# Mutations in a minibinder against a polymerase nucleotidyl transferase domain-containing protein

The target was a polymerase nucleotidyl transferase domain-containing protein, possibly a single domain of it. Its site combined helices bearing tyrosines and aliphatic side chains with neighbouring hydrophobic strand residues and several lysines.

Target sequence: MYDNTELKILEQIYLKPGIHKRELSKQLKLGMPSIDYALKKIESLLKKQKSGNQIRYSLDYSKDALTPLLYNVEYLRLSKLPAKIKLSIKDFLKELKEKPIIVVIFGSYARGNYTKSSDIDILLVYQKVENEKQIENTAKKISMRTGTKINPVYLDYPVFKDSFHDPTKIFFKNLKKDKIILIGIDWWRQLKDEET

Starting binder, 86 residues: MKIELDIFIFPNPDGLFFGIVYEDEDGDPKIHFLDEEEFWAFVKKLIKERDGKALLELDYGFADAMLTLDPDDPNSSGRLKVTIEL

This is the structural model for those sequences.
């Protein structure tokens, strides 16, 4: 069982792959002994890369034990969003007639730099998209009802998977950096593992 | 054979508590409360068995619960249902 300190460290490493211990200490406002102690507890879930006298940390996505922890990390990140935004996302997902297999918030709400006028950018991955009009109409209806625009982006899974693994696709490079995963956390872990 | 698990999620300052509703051998509804560790062991089992349908149902239940839960309200709860094939 991991406590709040270990989860906060995992969150930082998840969001900033390759982060140094010094930056962890700065971001979490914890002394180096506390950072070292927590890192030791979770080291089996991490990859280390030495760069001079510095150690860089990233997640070891080959570890299926990460998936439960990633559920908690994404919950913590989701809980920081305004209640109005969470309700808009909930209503949108609930009113989709076809259920996507991967759902990811991206853009300013995922980065944390949103404003009152920011769109809710949401990626929807389906086995196969069968009713684009229903997706767009649902987004429009929820946007009008709530006053915050939902911007849906939707793809078939084979296209998503190929693009996920294509390093030339800038959208997907940015998506991997700035996202909150609502649906498909273990699939995302497996896709990340396949990159290596 | 299909089994449906009816899971409740409760916020707690130290973590989440889970309750699984099931029917005993006599058909009576029961609630089994899990600590966080037991629940995540169940999730890890679904991953190892590659039960993608159950994981997707879990994901939707979690997303709905997490979008609904108020972490400052101890009476807040979420619900999800997971079907597993035996």
């Amino acid at each position: 069982m991991y406590d709040n300190t270990e989860l906060k460290i995992l969150e930082q490493i998840y969001l900033k792959p390759g982060i140094h211990k010094r930056e962890l200490s700065k971001q979490l406002k914890l002394g180096m002994p506390s950072i070292d102690y927590a890192l030791k507890k979770i080291e089996s879930l991490l990859k280390k890369q030495k760069s001079g006298n510095q150690i860089r940390y990233s997640l070891d996505y080959s570890k299926d034990a990460l998936t439960p922890l990633l559920y908690n990390v994404e919950y913590l990140r989701l809980s920081k969003l305004p209640a109005k935004i969470k309700l808009s996302i909930k209503d949108f997902l609930k009113e989709l007639k076809e259920k996507p297999i991967i759902v990811v918030i991206f853009g300013s709400y995922a980065r944390g730099n949103y404003t009152k006028s920011s769109d809710i950018d949401i990626l929807l991955v389906y086995q196969k998209v069968e009713n684009e009009k229903q997706i767009e109409n649902t987004a429009k209806k929820i946007s009008m009802r709530t006053g915050t625009k939902i911007n849906p982006v939707y793809l078939d899974y084979p296209v998503f998977k190929d693009s996920f693994h294509d390093p030339t696709k800038i959208f997907f490079k940015n998506l991997k950096k700035d996202k909150i995963i609502l649906i498909g956390i273990d699939w995302w872990r497996q896709l990340k593992d396949e990159e290596t | 054979m299909k089994i449906e698990l009816d899971i409740f999620i409760f916020p707690n300052p130290d973590g989440l508590f889970f309750g699984i509703v099931y029917e005993d051998e006599d058909g009576d509804p029961k609630i089994h409360f899990l600590d966080e560790e037991e629940f995540w062991a169940f999730v890890k089992k679904l991953i190892k068995e590659r039960d993608g349908k159950a994981l997707l149902e879990l994901d939707y239940g979690f997303a709905d619960a997490m979008l609904t839960l108020d972490p400052d309200d101890p009476n807040s709860s979420g619900r999800l249902k997971v079907t597993i094939e035996l």

Initially, Trp40 in the binder's first helix rested against target Pro68 and Tyr71, while the second helix lay across target residues including Tyr75, Lys90, Leu182 and Ile183. All structures and binding outcomes here came from computation rather than experiment.

## 1. Candidate A63K

A63K, in the second helix, lowered predicted affinity relative to the starting design. Alanine had sat against target Leu182, whereas lysine reached Leu93 and Ile183. A long, charged side chain probably suited this hydrophobic patch poorly, and alanine was retained.

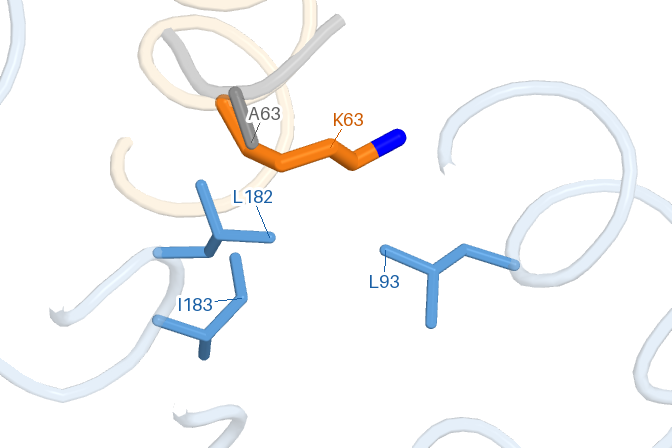
A63K, with the old side chain gray, the new one orange, and target Leu93, Leu182 and Ile183 blue. Here and below, any dashes link polar atoms that lie close in one sampled model; some don't hold up in repeat predictions, and the text doesn't count them.

## 2. Candidate E36M

With E36M in the first helix, the design was expected to be a much stronger binder. Glutamate had only grazed target Asn72; methionine settled against Pro68, Tyr71 and Asn72, plausibly because a flexible, nonpolar chain covers proline and tyrosine rings better than a carboxylate does. Hydrogen bonds also appeared from the binder's Pro13 backbone to target Asn4 and from binder Trp40 to target Asp64. This became the best design so far.

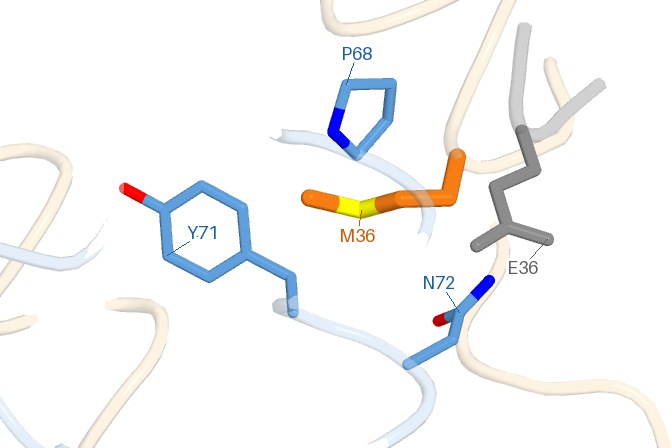
E36M beside target Pro68, Tyr71 and Asn72, with the old binder laid onto the new pose.

## 3. Candidate G15L, I20V, D59E

Combining G15L, I20V and D59E made binding far less likely, by the model, than for the best design so far. Binder Leu15 only brushed the target, strand residue 20 made no lasting contact, and Glu59 preserved aspartate's hydrogen bonds to target Tyr71 and Gly184. Binder Pro13 lost its bond to target Asn4, and Met36 left target Asn72, but no single mutation could be blamed.

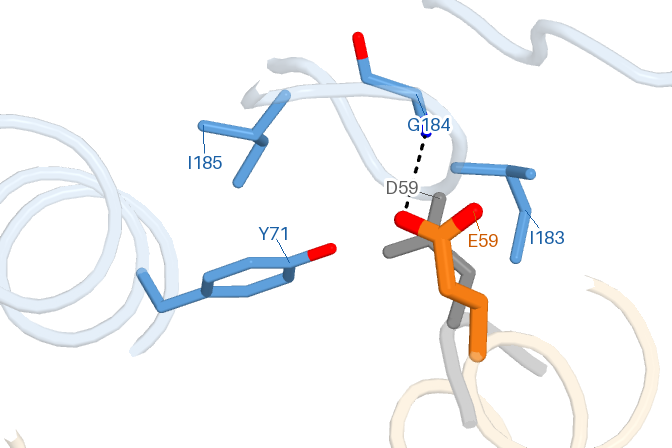
D59E with target Tyr71, Ile183 and Gly184.

## 4. Candidate D35L

The loop mutation D35L left predicted affinity about the same. Leucine leaned on target Met1, which aspartate had scarcely reached, while binder Glu37 lost contact with target Tyr2. The added nonpolar contact brought no evident benefit, and the mutation was not kept.

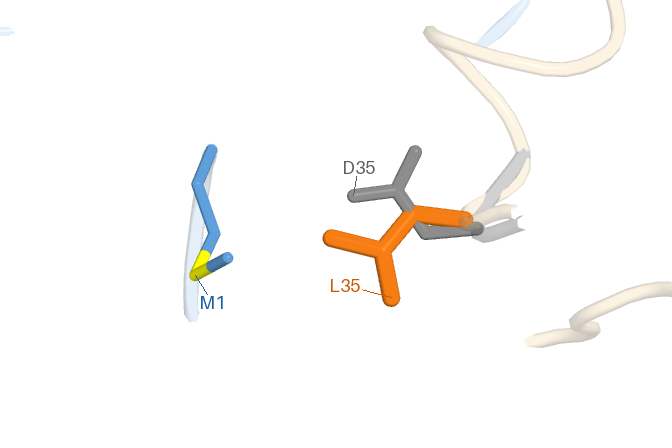
D35L beside target Met1.

## 5. Candidate D35L, M36L, D70L

Together, D35L, M36L and D70L sharply reduced predicted affinity. Binder Leu35 again met target Met1, and loop residue Leu70 hardly engaged the target. Leu36 retained target Pro68 and Asn72 but lost Tyr71. Branched leucine may have lacked methionine's reach, although D70L could also have contributed.

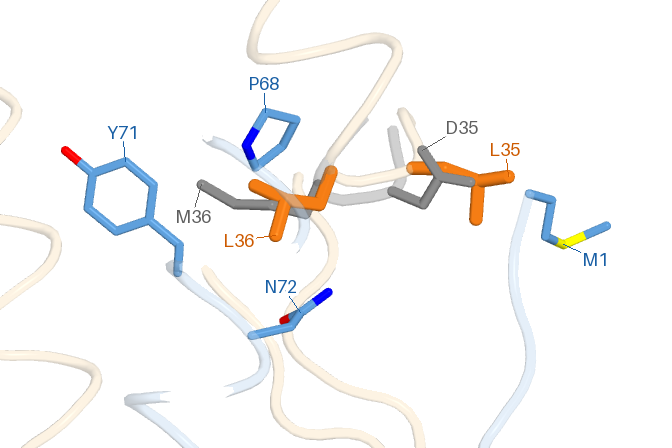
M36L and D35L with target Met1, Pro68, Tyr71 and Asn72.

## 6. Candidate D35S, L55Q, F62I

The candidate carrying D35S, L55Q and F62I was expected to be a stronger binder and became the best design so far. Neither Ser35 in the binder's loop nor Gln55 in its second helix touched the target consistently. Ile62 replaced an aromatic contact with target Tyr71 by an aliphatic one, and neighbouring Ala63 gained contact with target Leu182. The smaller side chain may have let the helix seat better, but the mutations were not tested separately.

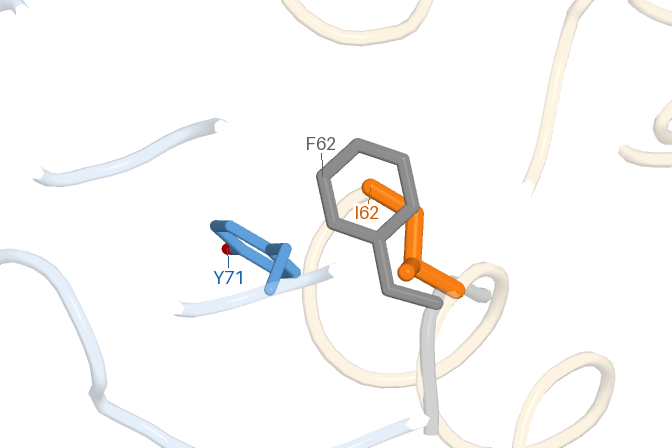
F62I beside target Tyr71.

## 7. Candidate M66Y

M66Y, in the second helix, made the design less likely to bind, by the model. Tyrosine kept methionine's contacts with target Glu74, Tyr75 and Leu78 and added a hydrogen bond to the Tyr71 backbone. However, the binder's Leu69 backbone lost its bond to target Tyr75, suggesting that the rigid ring disturbed the nearby fit.

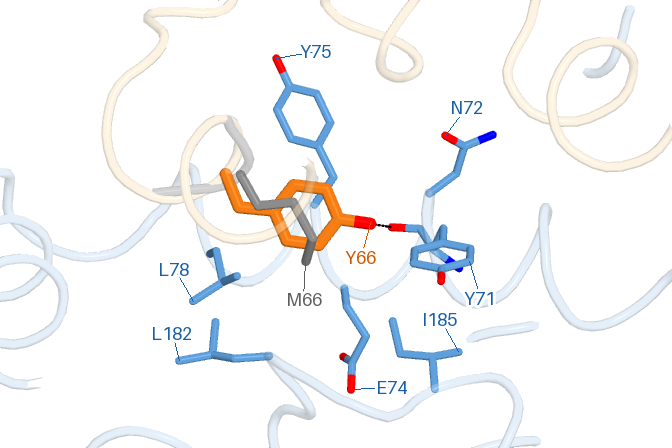
M66Y among target Tyr71, Glu74, Tyr75 and Leu78.

## 8. Candidate G15L, G52E, D59E

After G15L, G52E and D59E, predicted affinity was essentially unchanged. Binder Leu15 lay against target Asn72, Tyr75 and Leu76, which glycine had only skimmed; Glu59 bonded to the target's Gly184 backbone, and Glu52 remained peripheral. Contacts lost by binder Met36, Leu56 and Ala63 may have offset these gains. None of the mutations was kept.

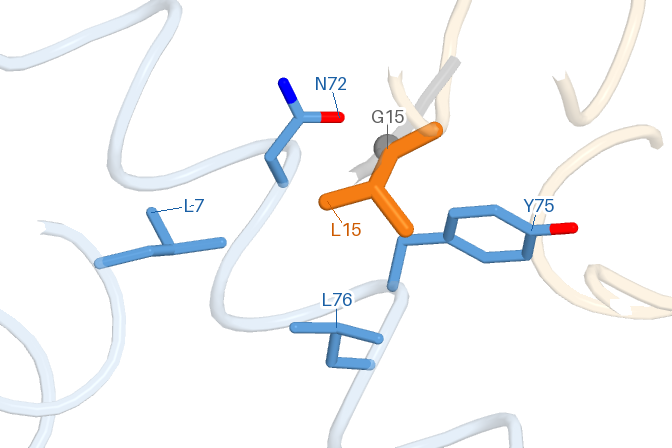
G15L with target Leu7, Asn72, Tyr75 and Leu76.

## 9. Candidate Y60I

Y60I, in the second helix, was expected to bind about as well as the best design so far. Isoleucine still touched target Lys99 but gave up tyrosine's contact with Ile183 and its hydrogen bond to the Pro100 backbone. That bond appeared dispensable, though new contacts from binder Phe17 and Glu37 may have compensated. Tyrosine stayed.

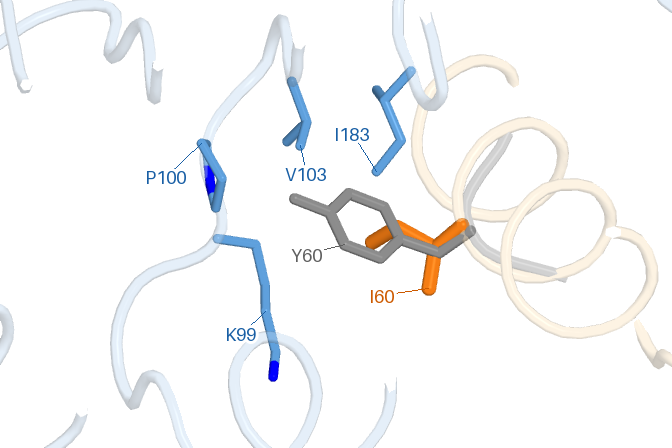
Y60I with target Lys99, Pro100 and Ile183.

## 10. Candidate D59E

Alone, D59E made no appreciable difference to predicted affinity and was not adopted. The longer acid kept its contact with target Ile183 and reached the Gly184 backbone, but its helix neighbours Leu56 and Ala63 lost hydrophobic contacts. A hydrogen bond was apparently traded for packing.

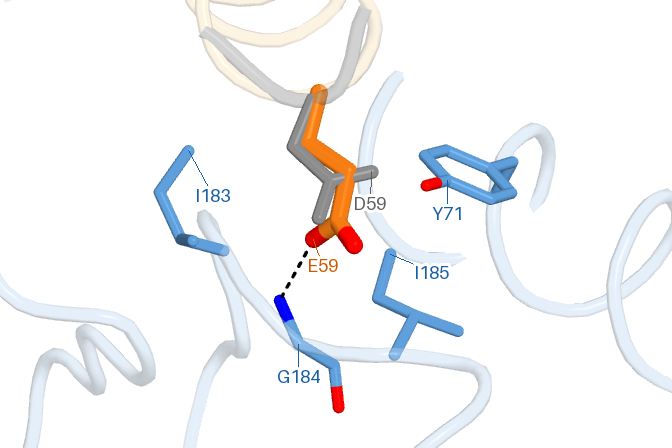
D59E near target Tyr71, Ile183 and Gly184.

## 11. Candidate D14G

The loop mutation D14G left the design about as likely to bind, by the model. Aspartate had made only glancing contacts, including with target Asp3 and Asn4, and glycine was similarly detached. The side chain seemed to matter little, and the mutation was not retained.

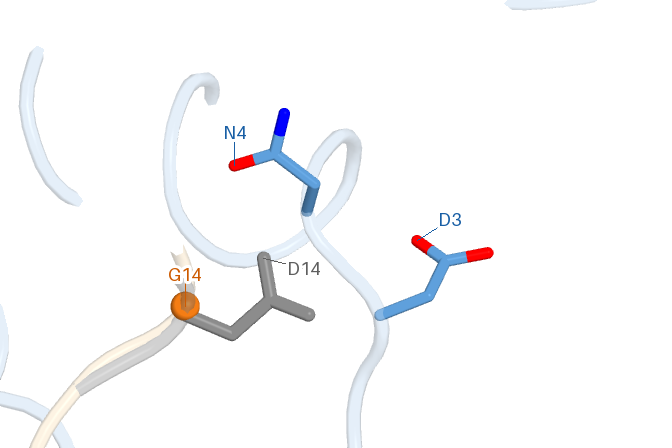
D14G near target Asp3 and Asn4.

## 12. Candidate E37R, M66Q, P71V

With E37R, M66Q and P71V, binding became far less likely, by the model, and the binder could not be placed reliably. Previously, binder Glu37 had touched target Pro68, while Met66 and Pro71 had both rested on target Tyr75. Reversing a charge, making a hydrophobic contact polar or loosening a proline-stiffened loop could each have done harm.

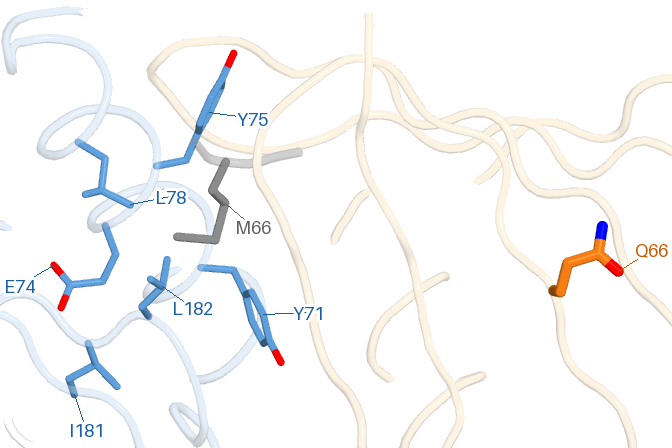
M66Q near target Glu74, Tyr75 and Leu78, with the variant laid onto the earlier design's pose.

## 13. Candidate L16Y

L16Y, in the second strand, caused a large fall in predicted affinity. Like leucine, tyrosine contacted target Tyr75 and bonded through its backbone to Asn72. Elsewhere, binder Ala63 parted from target Leu182, and the binder's Leu69 backbone lost its bond to target Tyr75. The bulkier ring may have shifted the surrounding interface.

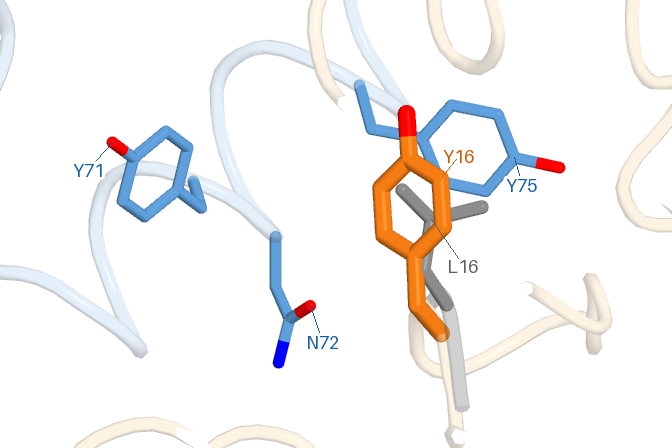
L16Y with target Tyr71, Asn72 and Tyr75.

## 14. Candidate D14G, G15L, S77V

The loop mutations D14G, G15L and S77V were expected to give a much weaker binder. Leu15 reached target Leu7, while binder Gly14 and Val77 made little or no contact. Binder Met36 and Trp40 both lost target Tyr71, suggesting that the altered loops changed how the first helix sat.

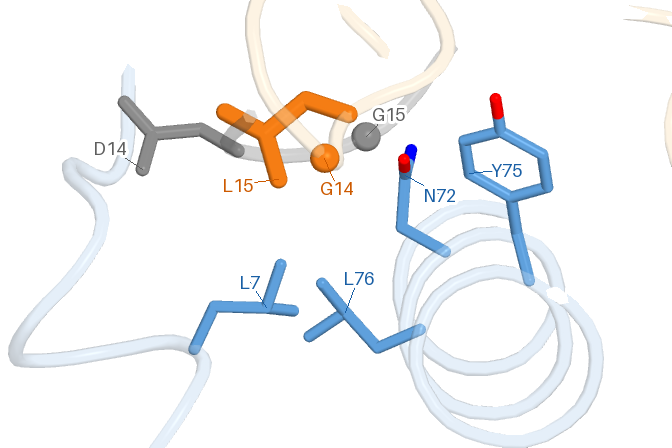
D14G and G15L near target Leu7, Tyr75 and Leu76, with the old binder laid onto the new pose.

## 15. Candidate G15L, F17W, E57Q

When G15L, F17W and E57Q were combined, predicted affinity fell steeply. Leu15 met target Leu7 and Asn72, while binder positions 17 and 57 still lacked stable contacts. Target Tyr75 lost both its hydrogen bond to binder Leu69 and its contact with binder Pro71, which probably outweighed the new packing.

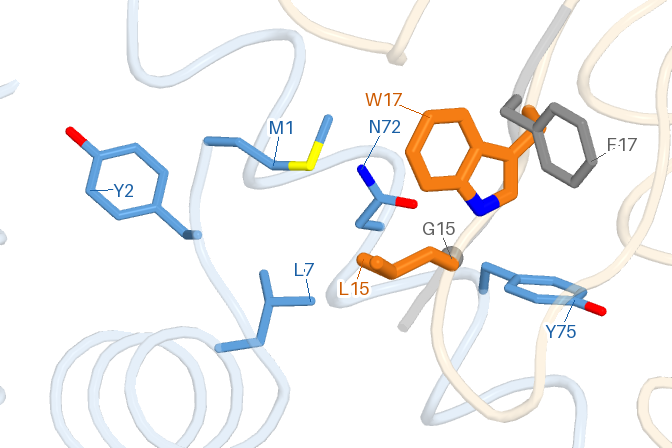
G15L and F17W with target Leu7, Asn72 and Tyr75.

## 16. Candidate G15L, D59E, Y60I

G15L, D59E and Y60I together made the design much less likely to bind, by the model. Leu15 touched target Asn72 and Glu59 bonded to target Tyr71 and Gly184, but neither Glu59 nor Ile60 covered target Ile183. Binder Leu69 again lost its bond to target Tyr75. Each mutation had been tolerated in another setting, so their costs seemed to depend on the combination.

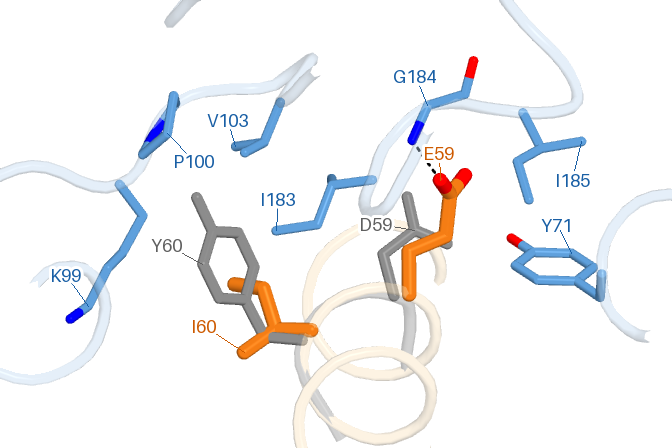
D59E and Y60I with target Tyr71, Lys99, Ile183 and Gly184.

## 17. Candidate Y60M

With Y60M, predicted affinity held roughly steady, and the mutation was not kept. Methionine maintained contact with target Ile183 but not Lys99 or Pro100, while binder Leu56 moved onto target Lys99. This again suggested that a nonpolar side chain could stand in for tyrosine.

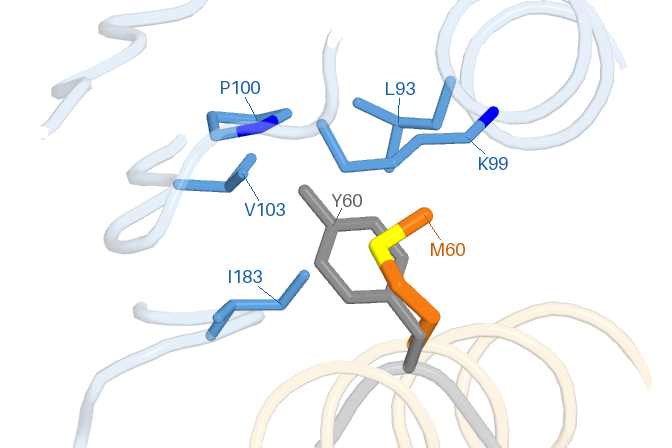
Y60M with target Lys99, Pro100 and Ile183.

## 18. Candidate Y60I, L67Y, L69M

The design bearing Y60I, L67Y and L69M was expected to be a far weaker binder, and no dependable bound arrangement emerged. Binder Leu67 had nestled among target Lys86, Ile89, Lys90 and Leu182, where tyrosine may have been too bulky. Y60I alone had been neutral, but L69M might also have disturbed the loop's bond to target Tyr75.

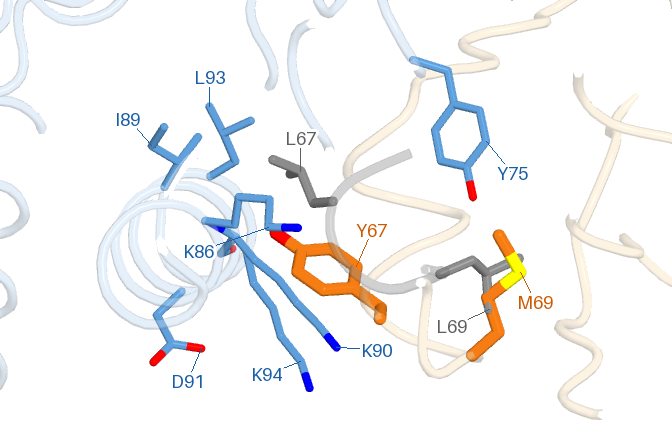
L67Y and L69M near target Tyr75, Lys86, Ile89 and Lys90, with the variant laid onto the earlier design's pose.

## Final design and target preferences

Candidate 6 was the best overall. It carried D35S, E36M, L55Q and F62I and was expected to be a much stronger binder than the starting design.

Final sequence: MKIELDIFIFPNPDGLFFGIVYEDEDGDPKIHFLSMEEFWAFVKKLIKERDGKAQLELDYGIADAMLTLDPDDPNSSGRLKVTIEL

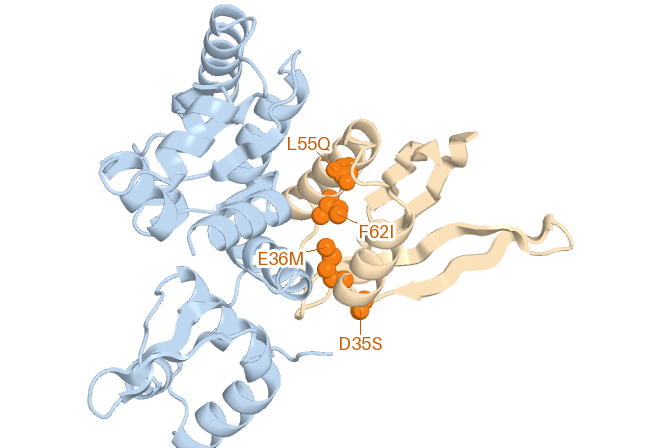
The final complex, with the target pale blue, the binder pale orange and side chains differing from the start as orange spheres.

The predictions favored nonpolar coverage of target Pro68 and Tyr71 by binder Met36 and Trp40, with Ile62 also against Tyr71; methionine at 36 was the only individually isolated gain. Binder Leu16, Met66 and Pro71 surrounded target Tyr75, and every candidate that lost the bond between that tyrosine and the binder's Leu69 backbone fared worse. Small Ala63 and aliphatic Leu67 covered target Leu182, while binder Asp64 formed a salt bridge with target Lys90.

Binder position 59 accepted either acid, and position 60 accepted tyrosine, isoleucine or methionine, when changed singly. The predictions disfavored lysine at 63, tyrosine at 16 or 66, and most combinations containing leucine at 15. Overall, they favored preserving the existing hydrophobic fit over adding bulk or hydrogen bonds at its expense.